# Mutating a nanobody against a DUF6894 domain

The target is a DUF6894 domain-containing protein from Sphingomonadales. Its site combines a helical face with neighboring strands, mixing hydrophobic and charged side chains.

Target sequence: MALYHINIRTESHIAECIDVERDDLTGLRLEMARFVGELLRDHAEQIWVDEDWRVDVTDANGAIIYVMHIGANEVGKKGEE

Starting nanobody (VHH): QVQLVESGGGLVQPGGSLRLSCAASGFPFILYTMNWYRQVPGQGLEWVTSIGPFNDTKYADSVKGRFTVSRDNPKSTVSLQMNSLKPEDTGVYYCMARKPSDPDDIHWGQGTQVTVSS

The predicted pose of the binder on its target:
Amino acid sequence: MALYHINIRTESHIAECIDVERDDLTGLRLEMARFVGELLRDHAEQIWVDEDWRVDVTDANGAIIYVMHIGANEVGKKGEE
Amino acid sequence: QVQLVESGGGLVQPGGSLRLSCAASGFPFILYTMNWYRQVPGQGLEWVTSIGPFNDTKYADSVKGRFTVSRDNPKSTVSLQMNSLKPEDTGVYYCMARKPSDPDDIHWGQGTQVTVSS
């Protein structure tokens, strides 16, 4: 069992650090992807406001192991001066 | 508004089983650690078990091996399977949600009665 930190970062509303203990990392990527799917389900409007979410996993020393980025942007709607 | 609603309590004989359920609404459930506490007659409030957002579980020594906590994030529910029940398990069982990053962000249910009596 080793300690890992799952960090959820958004620009506006959702910021959490969730600690987990695992024997190995094989299943953790799948857990992250499922969790991100649930996060999108529950906060669907927020991804369009934030435009980018980052979820990363670090070991106990803070070394980054996995990173997921989730983005949502409207194409072709940038304003002009 | 936040709601936590427990169900599944009742009267059971020693050695029997019950499954409690807690239905959550009004808060971002998947970000919270879910807990079961119990109020035992003649004693204070006692922590029973916790389950984190990634399903990490912890149990009080008095219930290890007999109780199993689980959560269903899509349905915003947490369950407590209680096996090999003893008279000492009698009490009011409360569901509690706590945000890991904020110890003051706590929500409580209203409780469900469990009675273990021969």

All structures and binding effects here are computed, not measured. Residues are numbered sequentially along each chain, not by an antibody scheme. Mutations are always in the binder, and each mutant is compared with the running best, initially the starting nanobody.

## Pro53Asn and Asp56Ser

What do two small polar residues do in CDR2?

The predicted effect is strongly negative, and no reliable pose emerges. Pro53 had rested on the target's Ile18, while Asp56 bonded to the target's Glu21 backbone and paired with its Arg22. Serine cannot supply that salt bridge, though either mutation could be responsible.

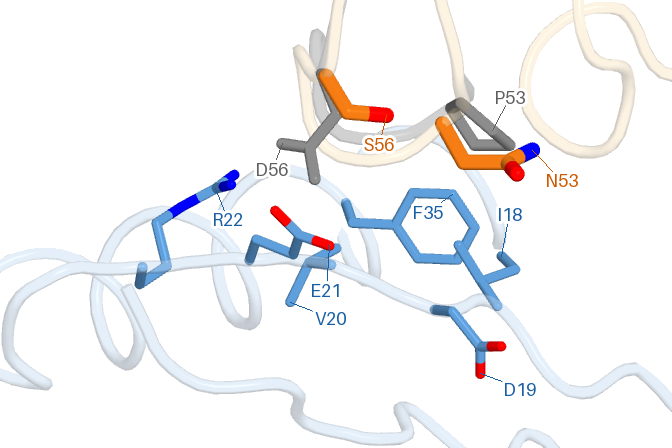
Asp56Ser and Pro53Asn on the earlier pose near target Ile18 and Arg22, with old side chains gray, new ones orange and target residues blue. Dashes in these pictures mark polar contacts in a single prediction; a bond that most other predictions lack is treated as absent in the text.

## Phe54Thr and Lys99Tyr

How does trading one aromatic in CDR2 for another in CDR3 fare?

The predicted effect is large and negative, with docking left uncertain. Phe54 had filled a hydrophobic patch formed by the target's Ile6, Ile18, Val20 and Phe35, which threonine is probably too short to cover. Tyrosine also lacks the charge that paired Lys99 with the target's Glu16.

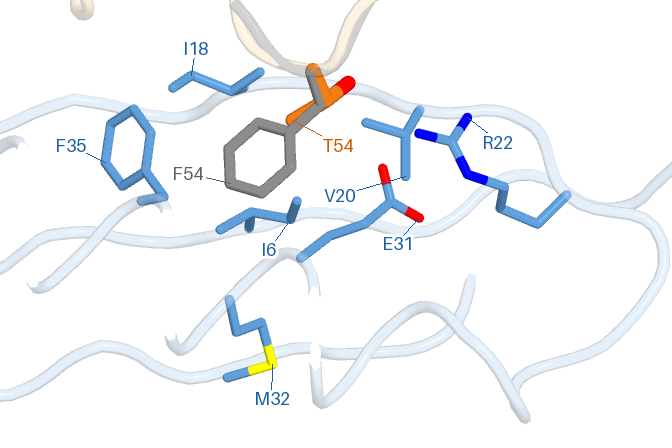
Phe54Thr on the earlier pose, near target Ile6, Val20 and Phe35.

## Ile30Leu and Pro53Glu

What follows from an isomer swap in CDR1 and an acid in CDR2?

A sharply negative effect is predicted, without a trustworthy pose. Ile30 had lain against the target's helix at Phe35, Glu38 and Leu39. Leucine preserves that chemistry, so the likelier culprit is the charge introduced beside the target's Ile18.

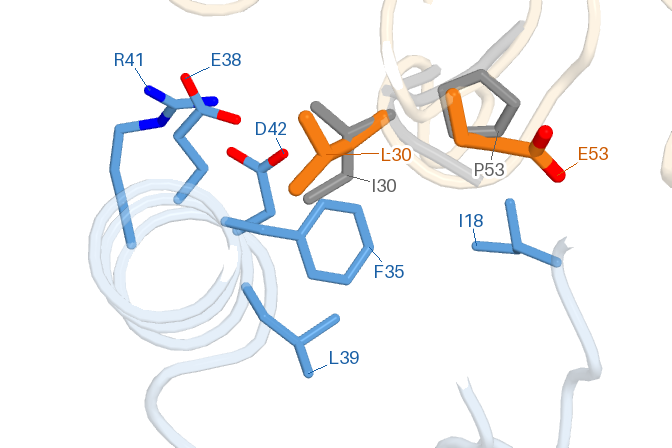
Ile30Leu and Pro53Glu on the earlier pose, near target Ile18, Phe35 and Leu39.

## Phe54Tyr and Ser101Val

What if CDR2 gains a hydroxyl and CDR3 loses one?

The predicted effect is heavily negative, and the binder's placement is unresolved. Tyrosine may bring a polar group into the hydrophobic patch, while valine cannot make Ser101's side-chain hydrogen bond to the target's Glu16.

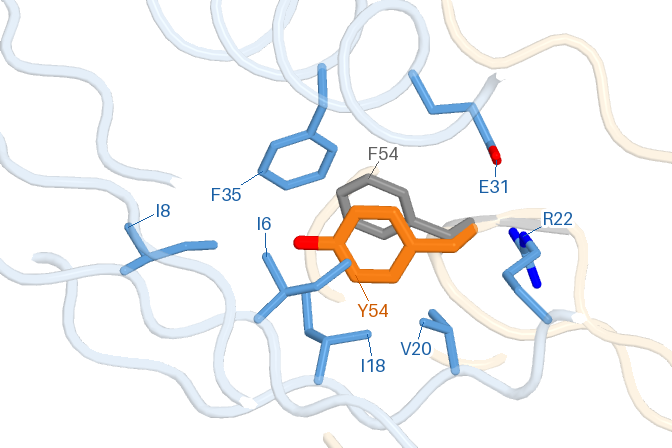
Phe54Tyr on the earlier pose, near target Ile6, Ile18 and Phe35.

## Pro53Arg and Phe54Gln

How do long polar side chains fare at these adjacent positions?

Their predicted effect is strongly negative, with no dependable pose. Both original residues touched the target's Ile18, and polar replacements plausibly cover this greasy surface poorly.

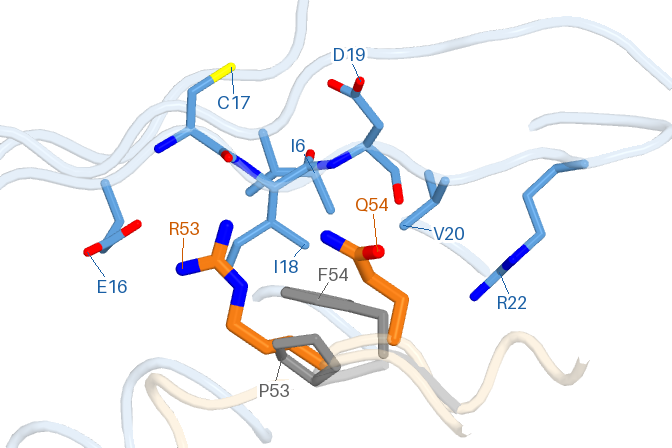
Phe54Gln and Pro53Arg on the earlier pose, near target Ile6, Ile18 and Val20.

## Asp56Ala and Ser101His

What happens when polar contacts change in both CDR2 and CDR3?

The predicted effect is negative by a wide margin, and no clear pose forms. Alanine cannot reproduce Asp56's bonds to the target's Glu21 and Arg22, and histidine may not fit where serine met the target's Glu16.

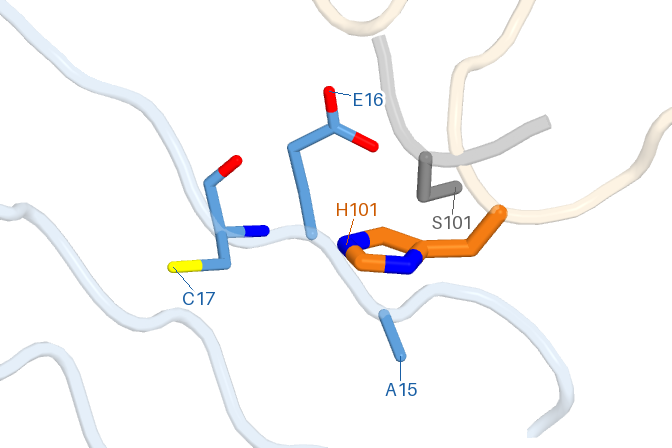
Ser101His near target Ala15, Glu16 and Cys17.

## Ile30Leu and Lys99Arg

What comes of two conservative substitutions?

The predicted effect is positive, and this mutant becomes the running best. Leu30 touches the same helix residues as isoleucine, and Arg99 keeps the salt bridge to the target's Glu16, so the contacts do not explain the gain. Leucine's presence here does suggest that Pro53Glu caused the earlier setback.

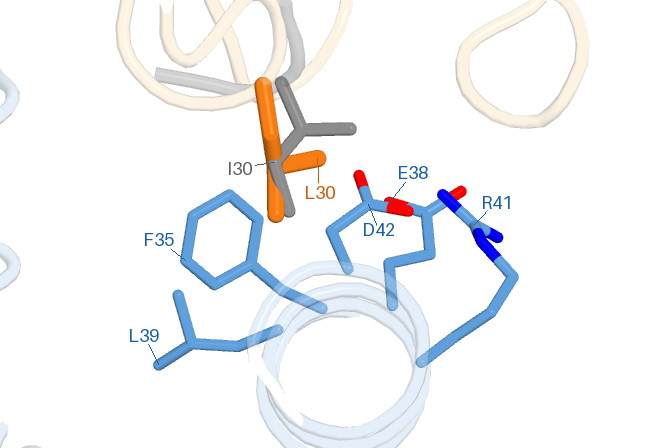
Ile30Leu near target Phe35, Glu38 and Leu39.

## Thr33Ile and Phe54Met

How does the design respond to isoleucine in CDR1 and methionine in CDR2?

The predicted effect is positive, and both mutations carry forward. Met54 keeps phenylalanine's contacts except the target's Ile18, while Pro53 now also reaches the target's Phe35. A flexible hydrophobic chain may let the loop settle better. Position 33 has no lasting target contact before or after, but could contribute indirectly.

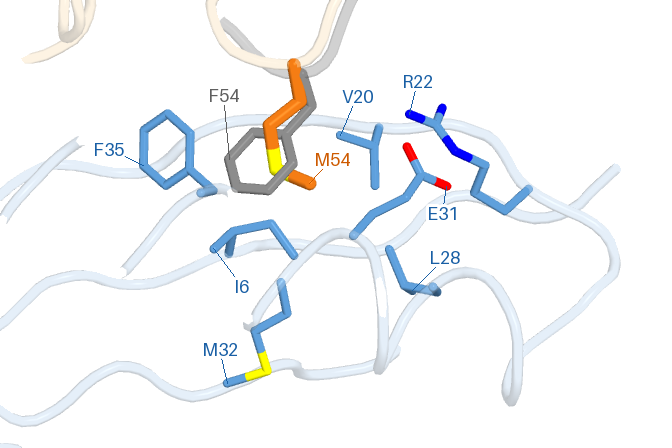
Phe54Met near target Ile6, Val20, Glu31 and Phe35.

## Leu31Glu and Pro53Phe

What do an acid in CDR1 and an aromatic in CDR2 bring?

The predicted effect is severely negative, leaving the pose in doubt. The binder's Leu31 had been touching the target's Glu16, which could repel a glutamate. Phenylalanine may be too bulky for proline's place against the target's Ile18 and Phe35.

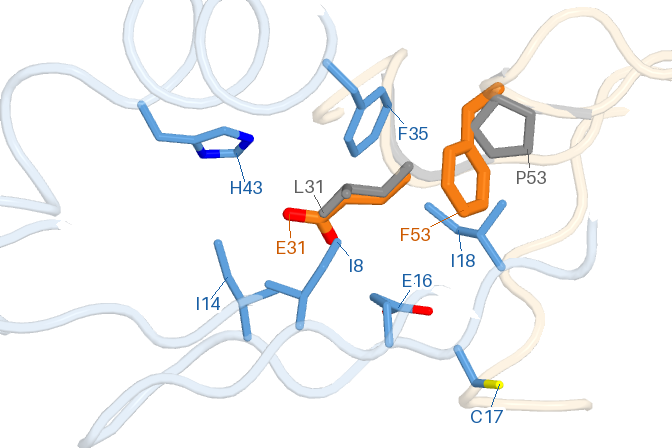
Pro53Phe and Leu31Glu on the earlier pose, near target Glu16, Ile18 and Phe35.

## Leu30Trp and Asp56Arg

What results from a large ring paired with a charge reversal?

A strongly negative effect is predicted, and no pose is credible. Arg56 would face the target's Arg22, turning attraction into repulsion, while tryptophan may crowd the helix that Leu30 touched.

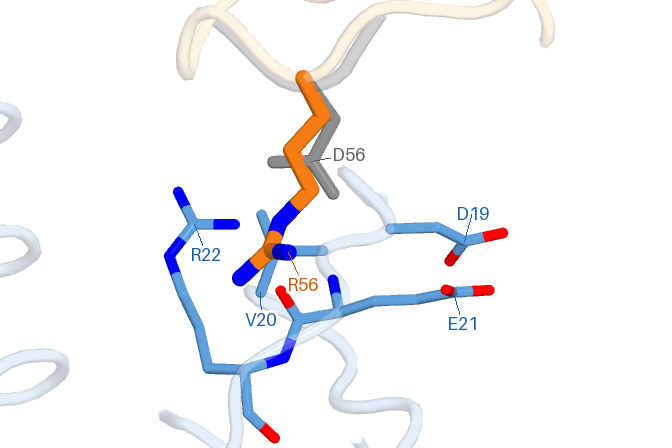
Asp56Arg on the earlier pose, near target Glu21 and Arg22.

## Leu31Phe and Pro100Ala

What if CDR1 gains a ring and CDR3 loses one?

The predicted effect is positive, giving a new running best. Leu31 touched only the target's Glu16, whereas Phe31 also reaches its Ile14, Leu39 and His43, spanning strand and helix. Pro100 merely grazed the target's Glu16 and Cys17, but Ala100 sits against its Ile18. Leu30 adds contact with the target's Asp42, and Arg99 loses some packing but keeps its salt bridge. Broader hydrophobic coverage plausibly explains the gain, though neither mutation is tested alone.

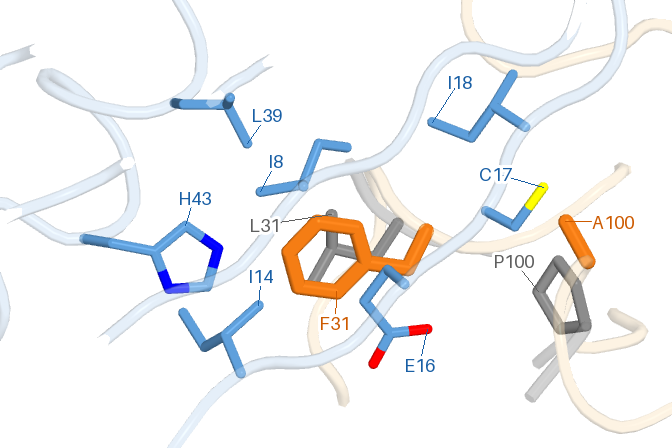
Leu31Phe and Pro100Ala near target Ile14, Ile18, Leu39 and His43.

## Leu30Ile and Ser101Thr

How do two beta-branched residues fare?

The predicted effect is large and negative. Ile30 loses leucine's contact with the target's Glu38. Thr101 keeps the hydrogen bond to the target's Glu16 and adds packing there and on its Cys17. These modest shifts do not account for so large a drop.

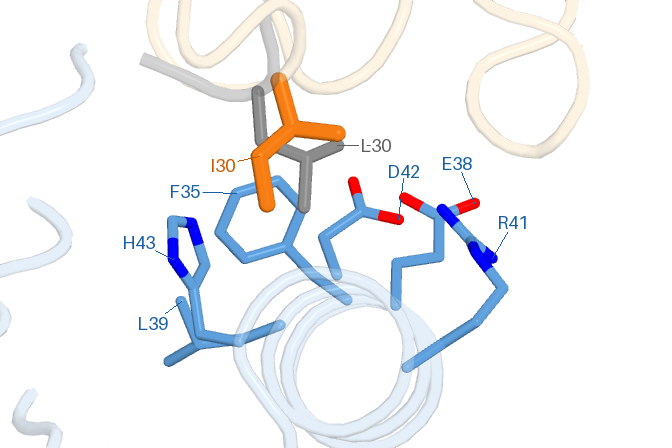
Leu30Ile near target Phe35, Glu38, Leu39 and Asp42.

## Leu30Asn and Met54Arg

What happens when two hydrophobic contacts become polar?

The predicted effect is strongly negative. Asn30 hydrogen-bonds to the target's Asp42 and His43 but leaves its Phe35 and Glu38. Arg54 forms salt bridges with the target's Glu31 and Glu38, while Pro53 slips off its Phe35. The new bonds may not repay the cost of stripping water from polar groups.

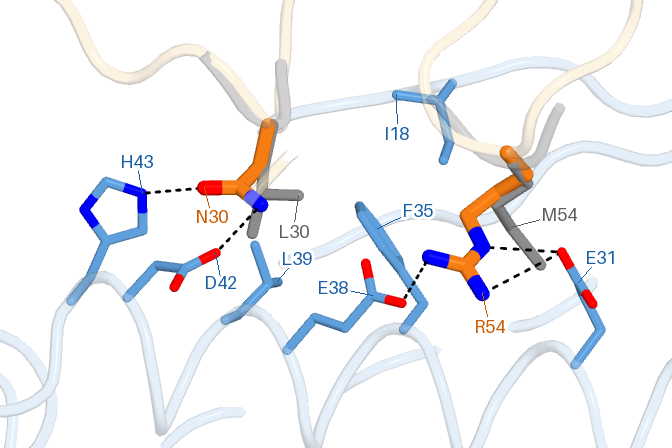
Met54Arg and Leu30Asn near target Glu31, Glu38, Asp42 and His43.

## Pro53Ala and Arg99Leu

What follows from aliphatic replacements for a proline and an arginine?

The predicted effect is steeply negative. Ala53 keeps the target's Ile18 but loses its Phe35, and Leu99 only brushes the target's Glu16, forfeiting the salt bridge. Asp56 also loses its bond to the target's Glu21 backbone, perhaps because CDR2 shifts without proline.

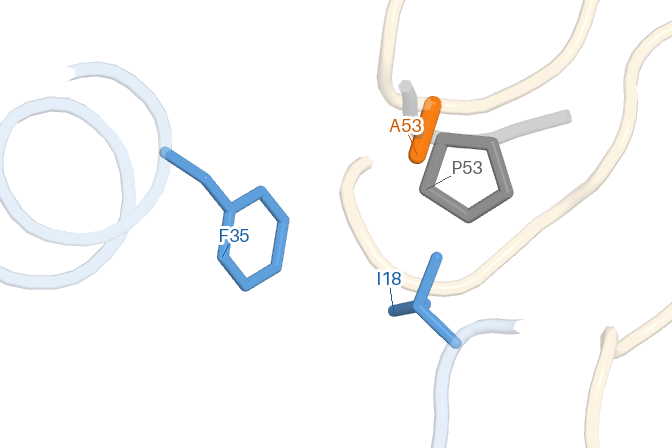
Pro53Ala near target Ile18 and Phe35.

## Pro53Ser and Ser101His

How do serine in CDR2 and histidine in CDR3 fare together?

Their predicted effect is large and negative. Like alanine, Ser53 loses the target's Phe35. His101 abandons the target's Glu16 to bond with its Asp19. A new salt bridge from the binder's Lys58 to the target's Glu21 apparently does not compensate.

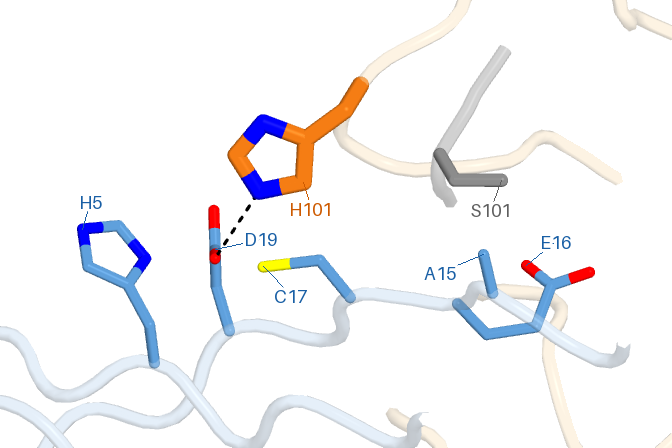
Ser101His near target Glu16, Cys17 and Asp19.

## Leu30Tyr and Ser101Asn

What do larger hydrogen-bonding side chains do here?

A strongly negative effect is predicted. Tyr30 keeps leucine's contacts and adds bonds to the target's Asp42 and Glu38 backbone, while Asn101 keeps the target's Glu16 and adds its Ala15 backbone. However, framework Asn73 loses the target's Glu38 and Phe31 loses its His43, suggesting that the added bulk displaces neighbors.

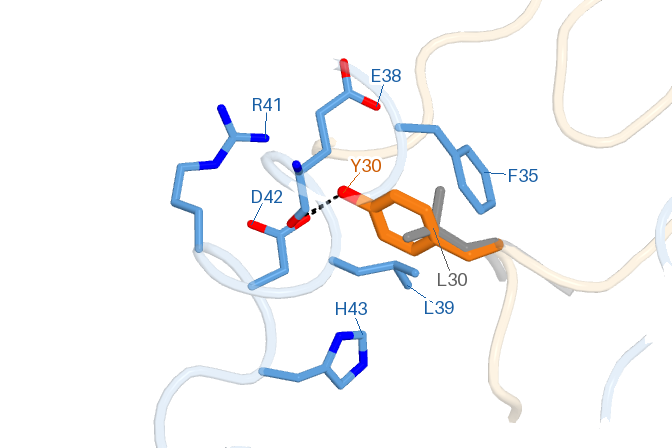
Leu30Tyr near target Phe35, Glu38 and Asp42.

## Leu30Ile and Phe31Ser

What comes of changing both neighboring CDR1 contacts?

The predicted effect is sharply negative, with no convincing pose. Serine is too small to span the target's Ile14 and Leu39 as Phe31 did. That seems the larger problem, since other designs with Ile30 still dock.

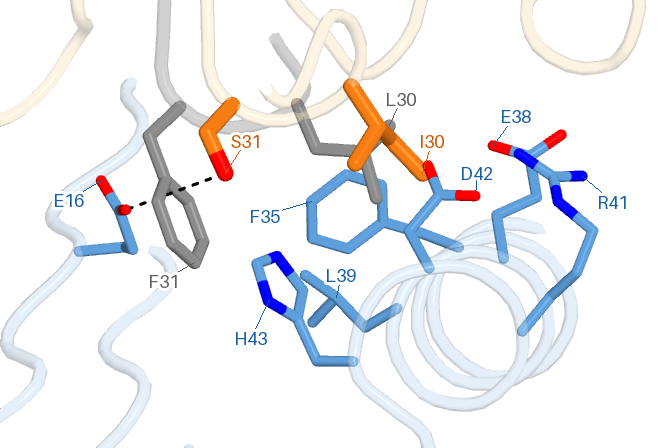
Leu30Ile and Phe31Ser on the earlier pose, near target Glu16, Leu39 and His43.

## Met54Trp and Ser101Arg

How do two very large side chains fare?

The predicted effect is heavily negative. Trp54 extends methionine's reach to the target's Ile6, Leu28 and Met32, and Arg101 replaces serine's hydrogen bond to the target's Glu16 with a salt bridge. Yet both Leu30 and Pro53 lose the target's Phe35, perhaps wedged away by tryptophan.

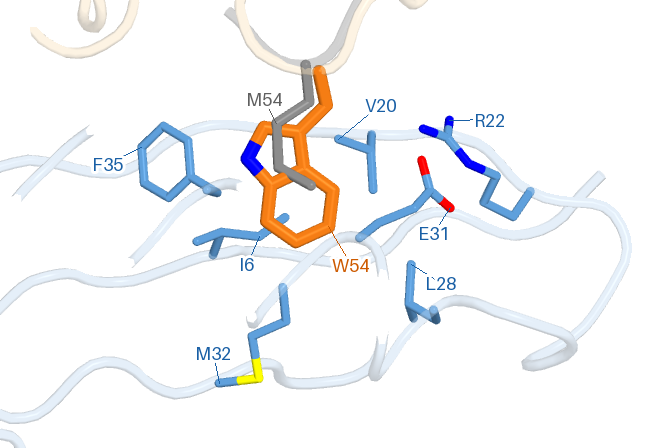
Met54Trp near target Leu28, Met32 and Phe35.

## What this target wants

The best design carries Ile30Leu, Leu31Phe, Thr33Ile, Phe54Met, Lys99Arg and Pro100Ala. Their combined predicted effect is strongly positive relative to the start, and the modelled interface is confident.

Final sequence: QVQLVESGGGLVQPGGSLRLSCAASGFPFLFYIMNWYRQVPGQGLEWVTSIGPMNDTKYADSVKGRFTVSRDNPKSTVSLQMNSLKPEDTGVYYCMARRASDPDDIHWGQGTQVTVSS

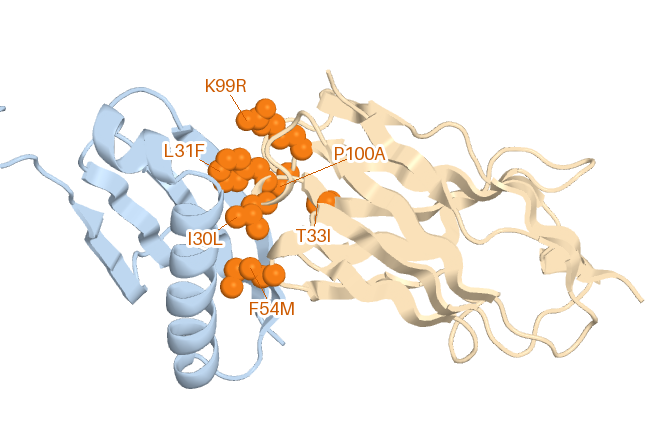
The final complex, target pale blue and binder pale orange, with side chains that differ from the start as orange spheres.

The predictions favor a closely fitted hydrophobic center: Leu30 on the target's helix, Phe31 spanning helix and strand, Pro53 against the target's Ile18 and Phe35, flexible Met54 against its Val20 and Phe35, and small Ala100 on its Ile18.

Around that center, they favor an acid at binder position 56 for the target's Arg22, and a base at 99 and serine at 101 for its Glu16. Framework Asn73 and Pro74 meet the target's Glu38 and Arg41.

They disfavor replacing Pro53, Asp56 or Ser101, putting polar residues at 30, 31 or 54, and placing oversized rings at 30 or 54. Because mutations come in pairs, each preference is an inference. Extra hydrogen bonds and salt bridges bring no predicted benefit in mutants that also disturb the existing packing.